Q: The target is a tetratricopeptide repeat-containing protein from Georgenia: MRSPITEDDVDELEFSTPDHRRVAERLIKWGDEPHPRDELSPRELLTAAGEQLELAGDPESAEAVYRRAVLAEGMSELDPRSHLMALLLERGDTEEALVLDTQLRRSRPADAATYEYMADVWADHGEDRRALGWVTRGILVHEEGSAFSDTDVAMLCLMRWRIRERQGQEPDDYDLVGIGMDERLDRTQEEHRPR

The starting nanobody, numbered sequentially along its chain, is: QVQLQESGGGLVQAGGSLRLSCAASGTFISFRPMGWYRQAPGKERELVAGISSSGKTRYADSVKGRFTISRDNAKNTVYLQMNSLKPEDTAVYYCAVGRIRRSSSIENVAYWGQGTQVTVSS

Predicted structure:
Amino acid sequence: MRSPITEDDVDELEFSTPDHRRVAERLIKWGDEPHPRDELSPRELLTAAGEQLELAGDPESAEAVYRRAVLAEGMSELDPRSHLMALLLERGDTEEALVLDTQLRRSRPADAATYEYMADVWADHGEDRRALGWVTRGILVHEEGSAFSDTDVAMLCLMRWRIRERQGQEPDDYDLVGIGMDERLDRTQEEHRPR
Amino acid sequence: QVQLQESGGGLVQAGGSLRLSCAASGTFISFRPMGWYRQAPGKERELVAGISSSGKTRYADSVKGRFTISRDNAKNTVYLQMNSLKPEDTAVYYCAVGRIRRSSSIENVAYWGQGTQVTVSS
């Protein structure tokens, strides 16, 4: 039985080398041979491996690893179904991507990153209605007691407002939160402008 | 459109300090790894410091102990505090933003800043 893996061990591995394929192989081995005191679940380790395979330019291997991650034990921030859906959309497998979207939506992810990522993916493919759905659900999940930060919620509100604004909608209360964040970001940009 | 606005560069005497800032617009940094790269004349661009979405930091050996990377997600901004500057630190410094991911790796940079010149005189 190997030594337990910490979050620091994974971070050090991922930062230490540009050989993303080798990093992925190590993460897969750890995910396949879990230790009871690992700080990362098998799902999280395999999701990290899939990300490394994408960085290596190997989306086919990344897809295979993400499919294993979906079946693995535990939780992962940025659910592997989101990555898998994005890969499927890029190659035109829209029907399966929609099945994953529905599965993920019904699972009610607890992390803000999944909601932002799903909204980004749909928006990048011109699917504003679906993107709007994801940011709105993220805001509602937070209101039901999720541990999203105030900043994360404000960013979701701003993403939501940008979609609704280009649709010609009048601002609602969530949009006002997003507009407030937008104004704070504009002030930060003003402060960085060359003199 | 994504824009990264760097500031804080300039001319400084050896041993001095500078603080670089990079404010992002058009994208959010909360779930993205961030980094600072530098490129000296005639050299390849190299990673100086990286910070994961969860706040874990990594540094090139040549700057460890002298440079500190940090992020302020509420301001959508990343910083590089550079202390004990040496003439060898002279370079154009670039802010880098990765794709949304849980990993701390920043090699596939999604967005680059325009760069800010840092010049350290003897």

A: Every effect on binding here is judged from a computer model of the interface, so structures and outcomes alike are predicted, not measured.

Q: What happens when the nanobody's Ser104, in CDR3, goes to Leu?

A: Computed binding goes down sharply, so the starting design remains the reference. Ser104 only grazes the target's Glu14 and Phe15. With leucine the model finds no reliable placement for the nanobody, perhaps because the larger side chain lacks room.

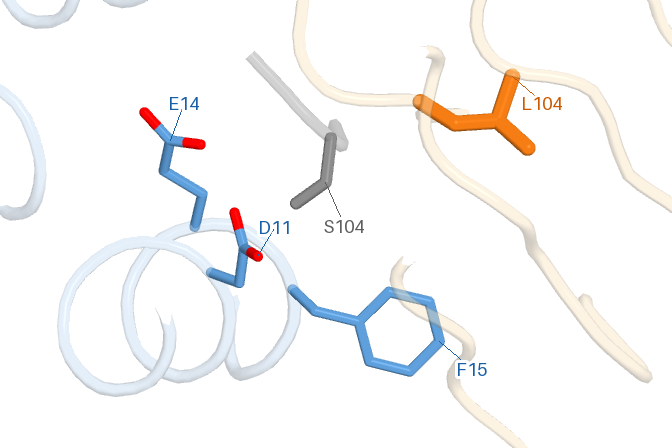
Ser104 to Leu on the earlier pose, near Asp11, Glu14 and Phe15, with the old side chain gray, the new one orange and target residues blue. Throughout, dashed lines are the polar contacts of just the one model drawn; the discussion ignores those that don't recur across predictions.

Q: What about Gly26 to Asp in CDR1, with Arg102 to Leu in CDR3?

A: The pair is predicted to be helpful and becomes the reference. Asp26 brushes the target's Arg162, where glycine had no stable contact. Leu102 gives up arginine's bonds to the target's Glu44 and Glu51. The pose shifts, and the binder's Ser30 gains a hydrogen bond to Glu116. The local contacts do not explain the gain, and neither mutation can be credited alone.

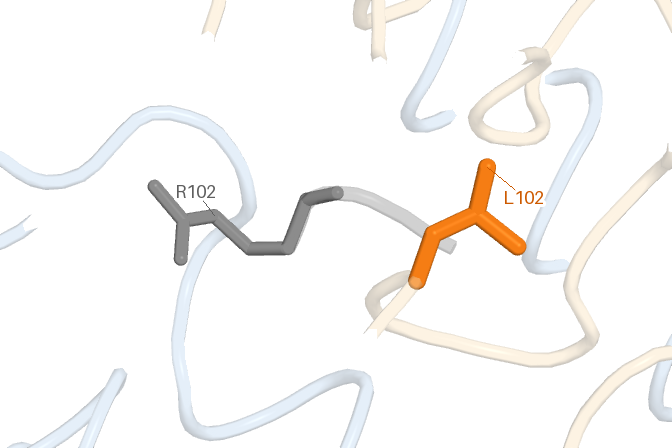
Arg102 to Leu, with the old binder laid onto the new pose and no target residue close enough to draw.

Q: And Arg99 to Phe in CDR3?

A: This is a much poorer predicted binder, and the reference stays. Arg99 forms a salt bridge with the target's Glu54, which an uncharged ring cannot do. That loss may be why the variant has no dependable pose.

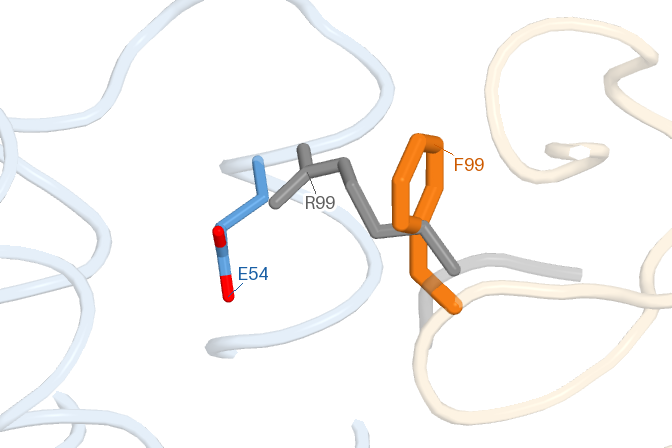
Arg99 to Phe on the earlier pose, beside the target's Glu54.

Q: How does Arg99 to Lys fare alongside Arg101 to Glu?

A: The combination is computed to be strongly unfavorable and is dropped. In the reference, Arg99 pairs with the target's Glu54, and Arg101 with Glu14 and Glu51. The variant cannot be placed with confidence. Lysine keeps its charge, while Glu101 would face other acids, making repulsion a plausible but unproven cause.

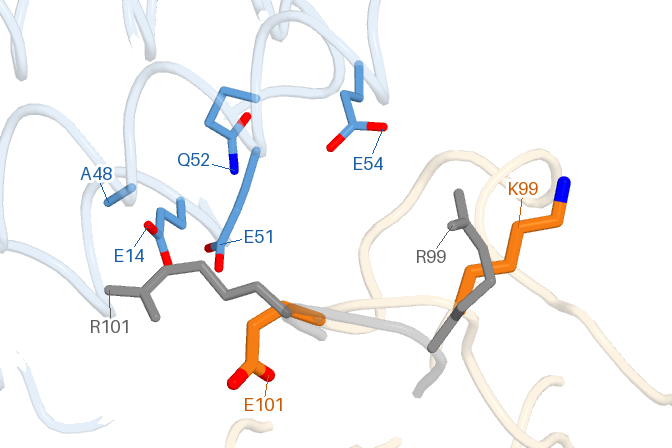
Arg99 to Lys and Arg101 to Glu, with the target's Glu14, Glu51 and Glu54 among the residues shown.

Q: What does CDR2 make of Ser54 to Tyr and Tyr59 to Trp?

A: Computed binding falls steeply, leaving the reference unchanged. Tyr54 keeps serine's hydrogen bond to the target's Glu77, and Trp59, like tyrosine, just skims Phe15. However, the binder's Ser52 loses its own bond to Glu77, and other contacts loosen. The added bulk may disturb neighboring residues.

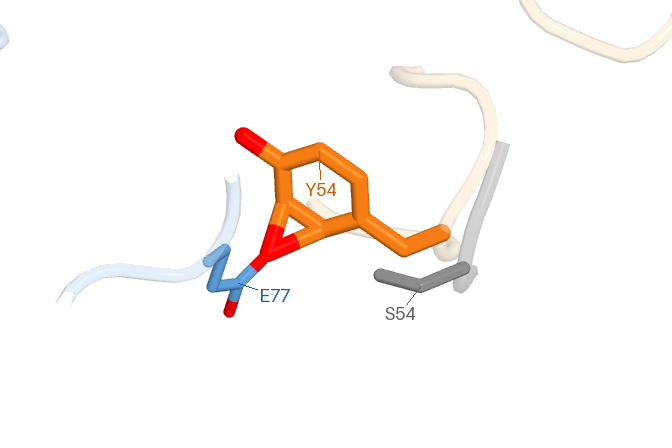
Ser54 to Tyr beside the target's Glu77.

Q: Suppose Ser54 goes to Pro and Arg58 to Thr in that loop?

A: That is predicted to be very harmful and is not kept. Ser54 hydrogen-bonds to the target's Glu77, while Arg58 lies against Phe15 and forms salt bridges with Asp11 and Glu14. Proline cannot donate a hydrogen bond, and threonine is short and neutral. Either could explain why no trustworthy pose emerges.

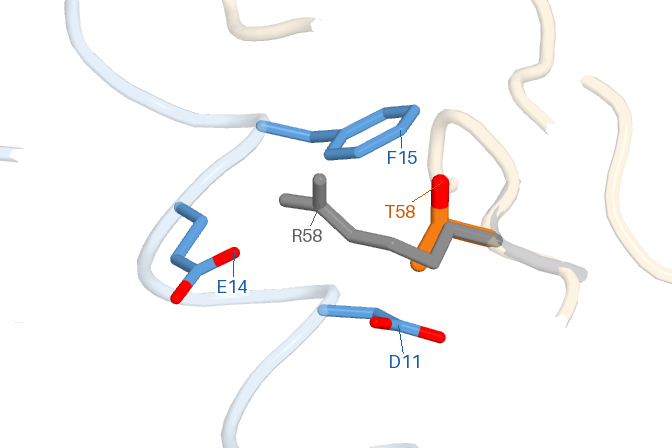
Arg58 to Thr on the earlier pose, near the target's Asp11, Glu14 and Phe15.

Q: What comes of Ile100 to Phe in CDR3?

A: It gives a far better predicted binder, the new reference. Both side chains rest against the target's Glu51, Glu54, Leu55 and His83. Since the partners are unchanged, the broad aromatic ring probably fills this site more completely.

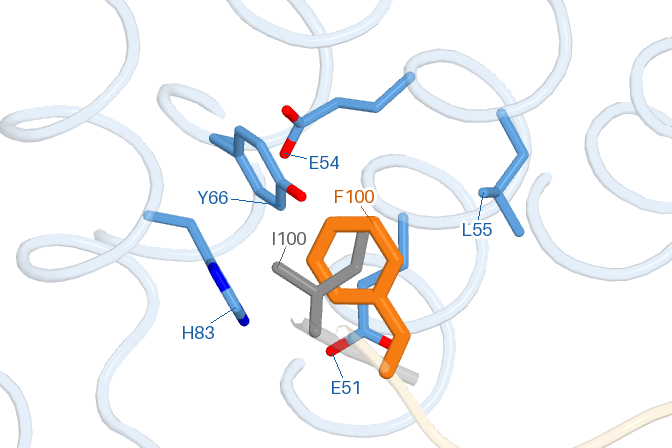
Ile100 to Phe among the target's Glu51, Glu54, Leu55, Tyr66 and His83.

Q: What if Asp26 returns to Gly in CDR1, and Glu107 goes to Asp in CDR3?

A: Computed binding goes up, and both mutations carry forward. Asp26 sits near the target's Asp186 in the reference, so glycine may relieve repulsion. Glu107 hardly reaches the target's His20 and Leu55, whereas the shorter Asp107 hydrogen-bonds to His20. Either change, or both, could be responsible.

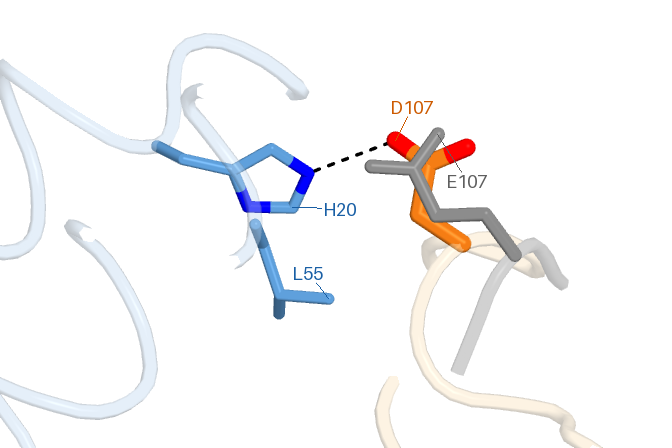
Glu107 to Asp near the target's His20 and Leu55.

Q: How about Phe28 to Arg in CDR1?

A: The mutation is computed to be unfavorable, so Phe28 stays. Its ring nestles against the target's Met155, Leu158, Met159 and Leu185. Arginine gains a salt bridge with Glu116 but keeps only Met155 from that patch. Covering the hydrophobic surface appears to be worth more than the charge pair.

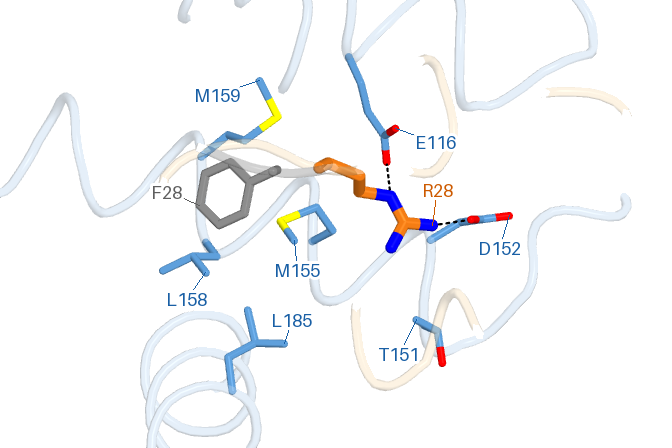
Phe28 to Arg, with target residues including Glu116, Met155, Leu158, Met159 and Leu185.

Q: And Ser54 to Asn in CDR2?

A: It is predicted to be harmless, with no clear gain, so the reference keeps serine. Asn54 leans against the target's Glu77 and still hydrogen-bonds to it, through a backbone contact. Another small polar residue seems to serve about equally well.

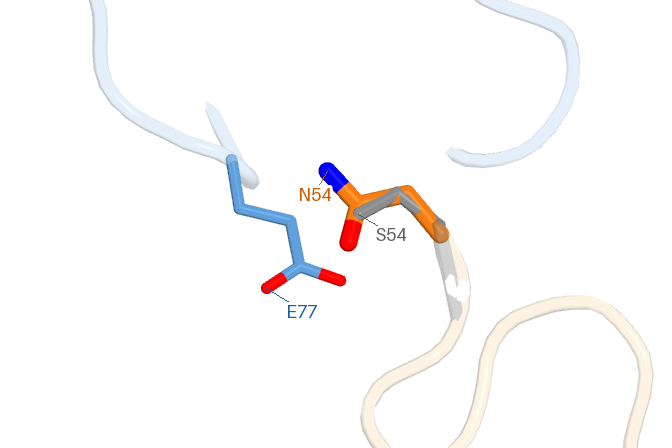
Ser54 to Asn beside the target's Glu77.

Q: What does Ser30 to Asp do in CDR1?

A: Computed binding drops a long way, and the mutation is discarded. Ser30 hydrogen-bonds to the target's Glu116, while Asp30 pairs with Arg162 instead. The pose shifts, and the binder's framework loses contacts with Gln189 and His192. Repulsion from Glu116 may push the loop away, at a cost the new salt bridge does not repay.

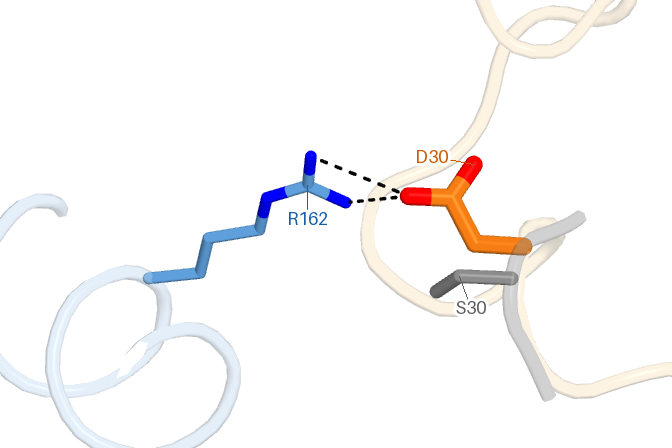
Ser30 to Asp near the target's Arg162, with the old binder laid onto the new pose.

Q: Staying in CDR1, what about Phe28 to Trp with Phe31 to Asn?

A: Together they make a much poorer predicted binder, and the reference holds. Trp28 covers the same hydrophobic patch as phenylalanine. Phe31 spans the target's Ala113, Glu116, Tyr117, Asp120 and Met159; Asn31 hydrogen-bonds to Asp120 but loses Tyr117 and Met159. That lost packing is a likely cause, though tryptophan may contribute.

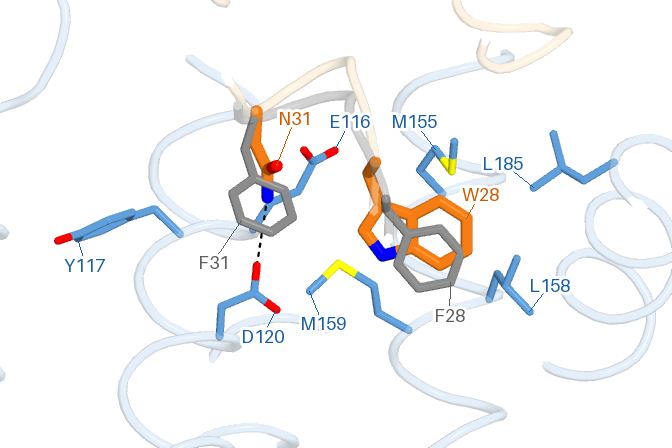
Phe28 to Trp and Phe31 to Asn, with target residues including Tyr117, Asp120, Met155 and Met159.

Q: And Phe31 to Leu, paired with Asp107 to Tyr in CDR3?

A: These are predicted to be very harmful, and neither is kept. Leu31 retains only the target's Ala113 and Glu116, suggesting that hydrophobicity without the ring's reach is insufficient. Tyr107 also gives up the hydrogen bond to His20 and makes only glancing contact, so the blame cannot be divided.

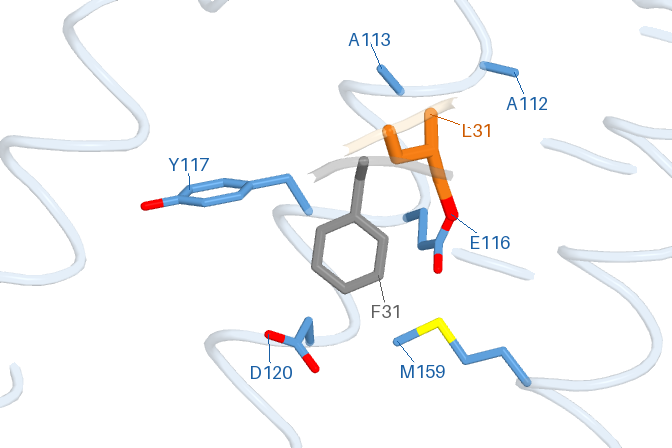
Phe31 to Leu, with target residues including Ala113, Glu116, Tyr117 and Met159.

Q: What happens with Ser30 to Asp plus Arg101 to Lys?

A: The pair is computed to be highly unfavorable, and the reference stands. Lys101 preserves arginine's salt bridge with the target's Glu14. Asp30 again trades Glu116 for Arg162, and the nanobody adopts a different pose. Asp30 alone already carries a large predicted penalty, so this says little about lysine.

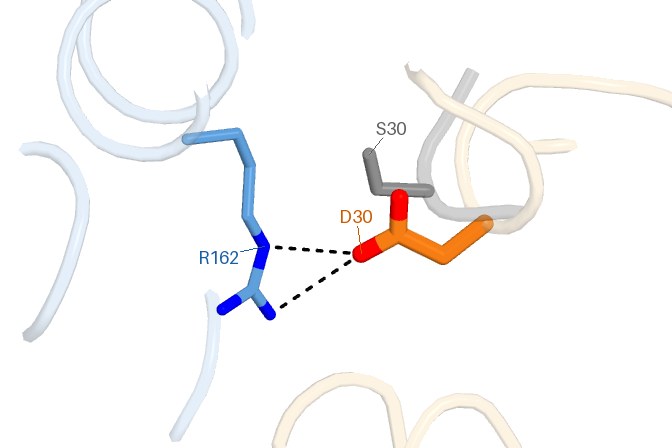
Ser30 to Asp near the target's Arg162, with the old binder laid onto the new pose.

Q: How do Ser52 to Tyr in CDR2 and Asn108 to Ile in CDR3 fare?

A: Computed binding goes down heavily, so both are set aside. Tyr52 touches the target's Glu77 but lacks serine's hydrogen bond. Ile108 presses against Leu55, which asparagine only grazed, while the neighboring Asp107 loses its bond to His20. The extra packing apparently cannot replace those polar contacts.

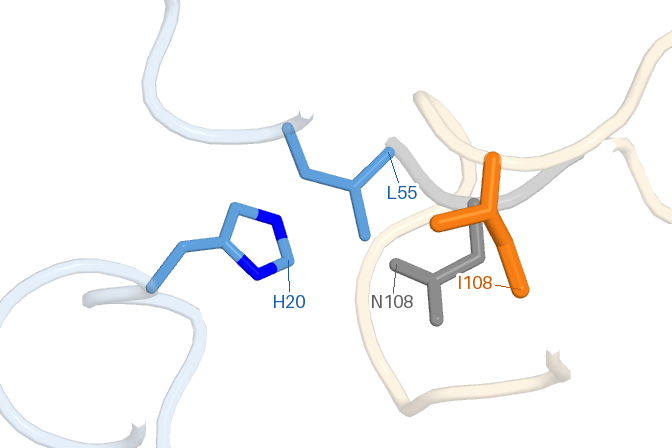
Asn108 to Ile near the target's His20 and Leu55.

Q: Which design is best overall?

A: The reference from round eight is a far better predicted binder than the start, with a confidently modelled interface. It carries Ile100 to Phe, Arg102 to Leu and Glu107 to Asp: QVQLQESGGGLVQAGGSLRLSCAASGTFISFRPMGWYRQAPGKERELVAGISSSGKTRYADSVKGRFTISRDNAKNTVYLQMNSLKPEDTAVYYCAVGRFRLSSSIDNVAYWGQGTQVTVSS

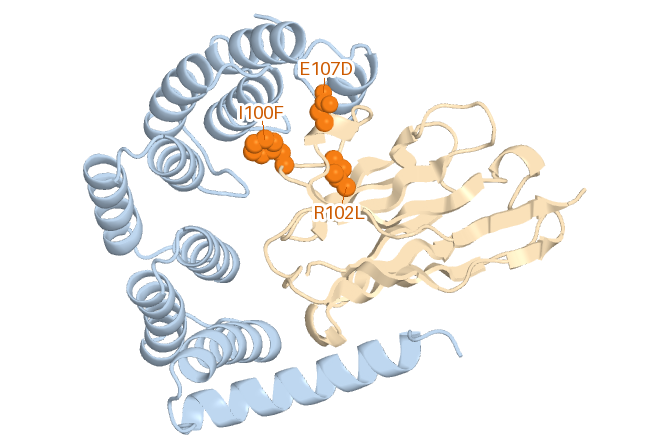
The final complex, target pale blue and binder pale orange, with side chains that differ from the start as orange spheres.

Q: What does this target want from a binder?

A: The predictions favor aromatic rings at three binder positions: Phe28 on the target's methionine and leucine patch, Phe31 reaching Tyr117 and Met159, and Phe100 beside Leu55 and His83.

Around these, the acidic surface suits positive residues. The binder's Arg32 pairs with Asp120, Lys56 with Glu7 and Glu44, Arg58 with Asp11 and Glu14, and Arg101 with Glu14. Arg99 also appears worth keeping, whereas Arg102 can be spared. Short polar side chains supply hydrogen bonds: Ser30 to Glu116, Ser52 and Ser54 (or Asn54) to Glu77, and Asp107 to His20.

The predictions argue against an acid at position 30 and leucine at 104. Less certainly, because those mutations came in pairs, they disfavor an acid at 101, a smaller residue at 31, and bulk at 52 or 54. A new salt bridge is a poor predicted trade when it uncovers the hydrophobic patch or displaces the pose.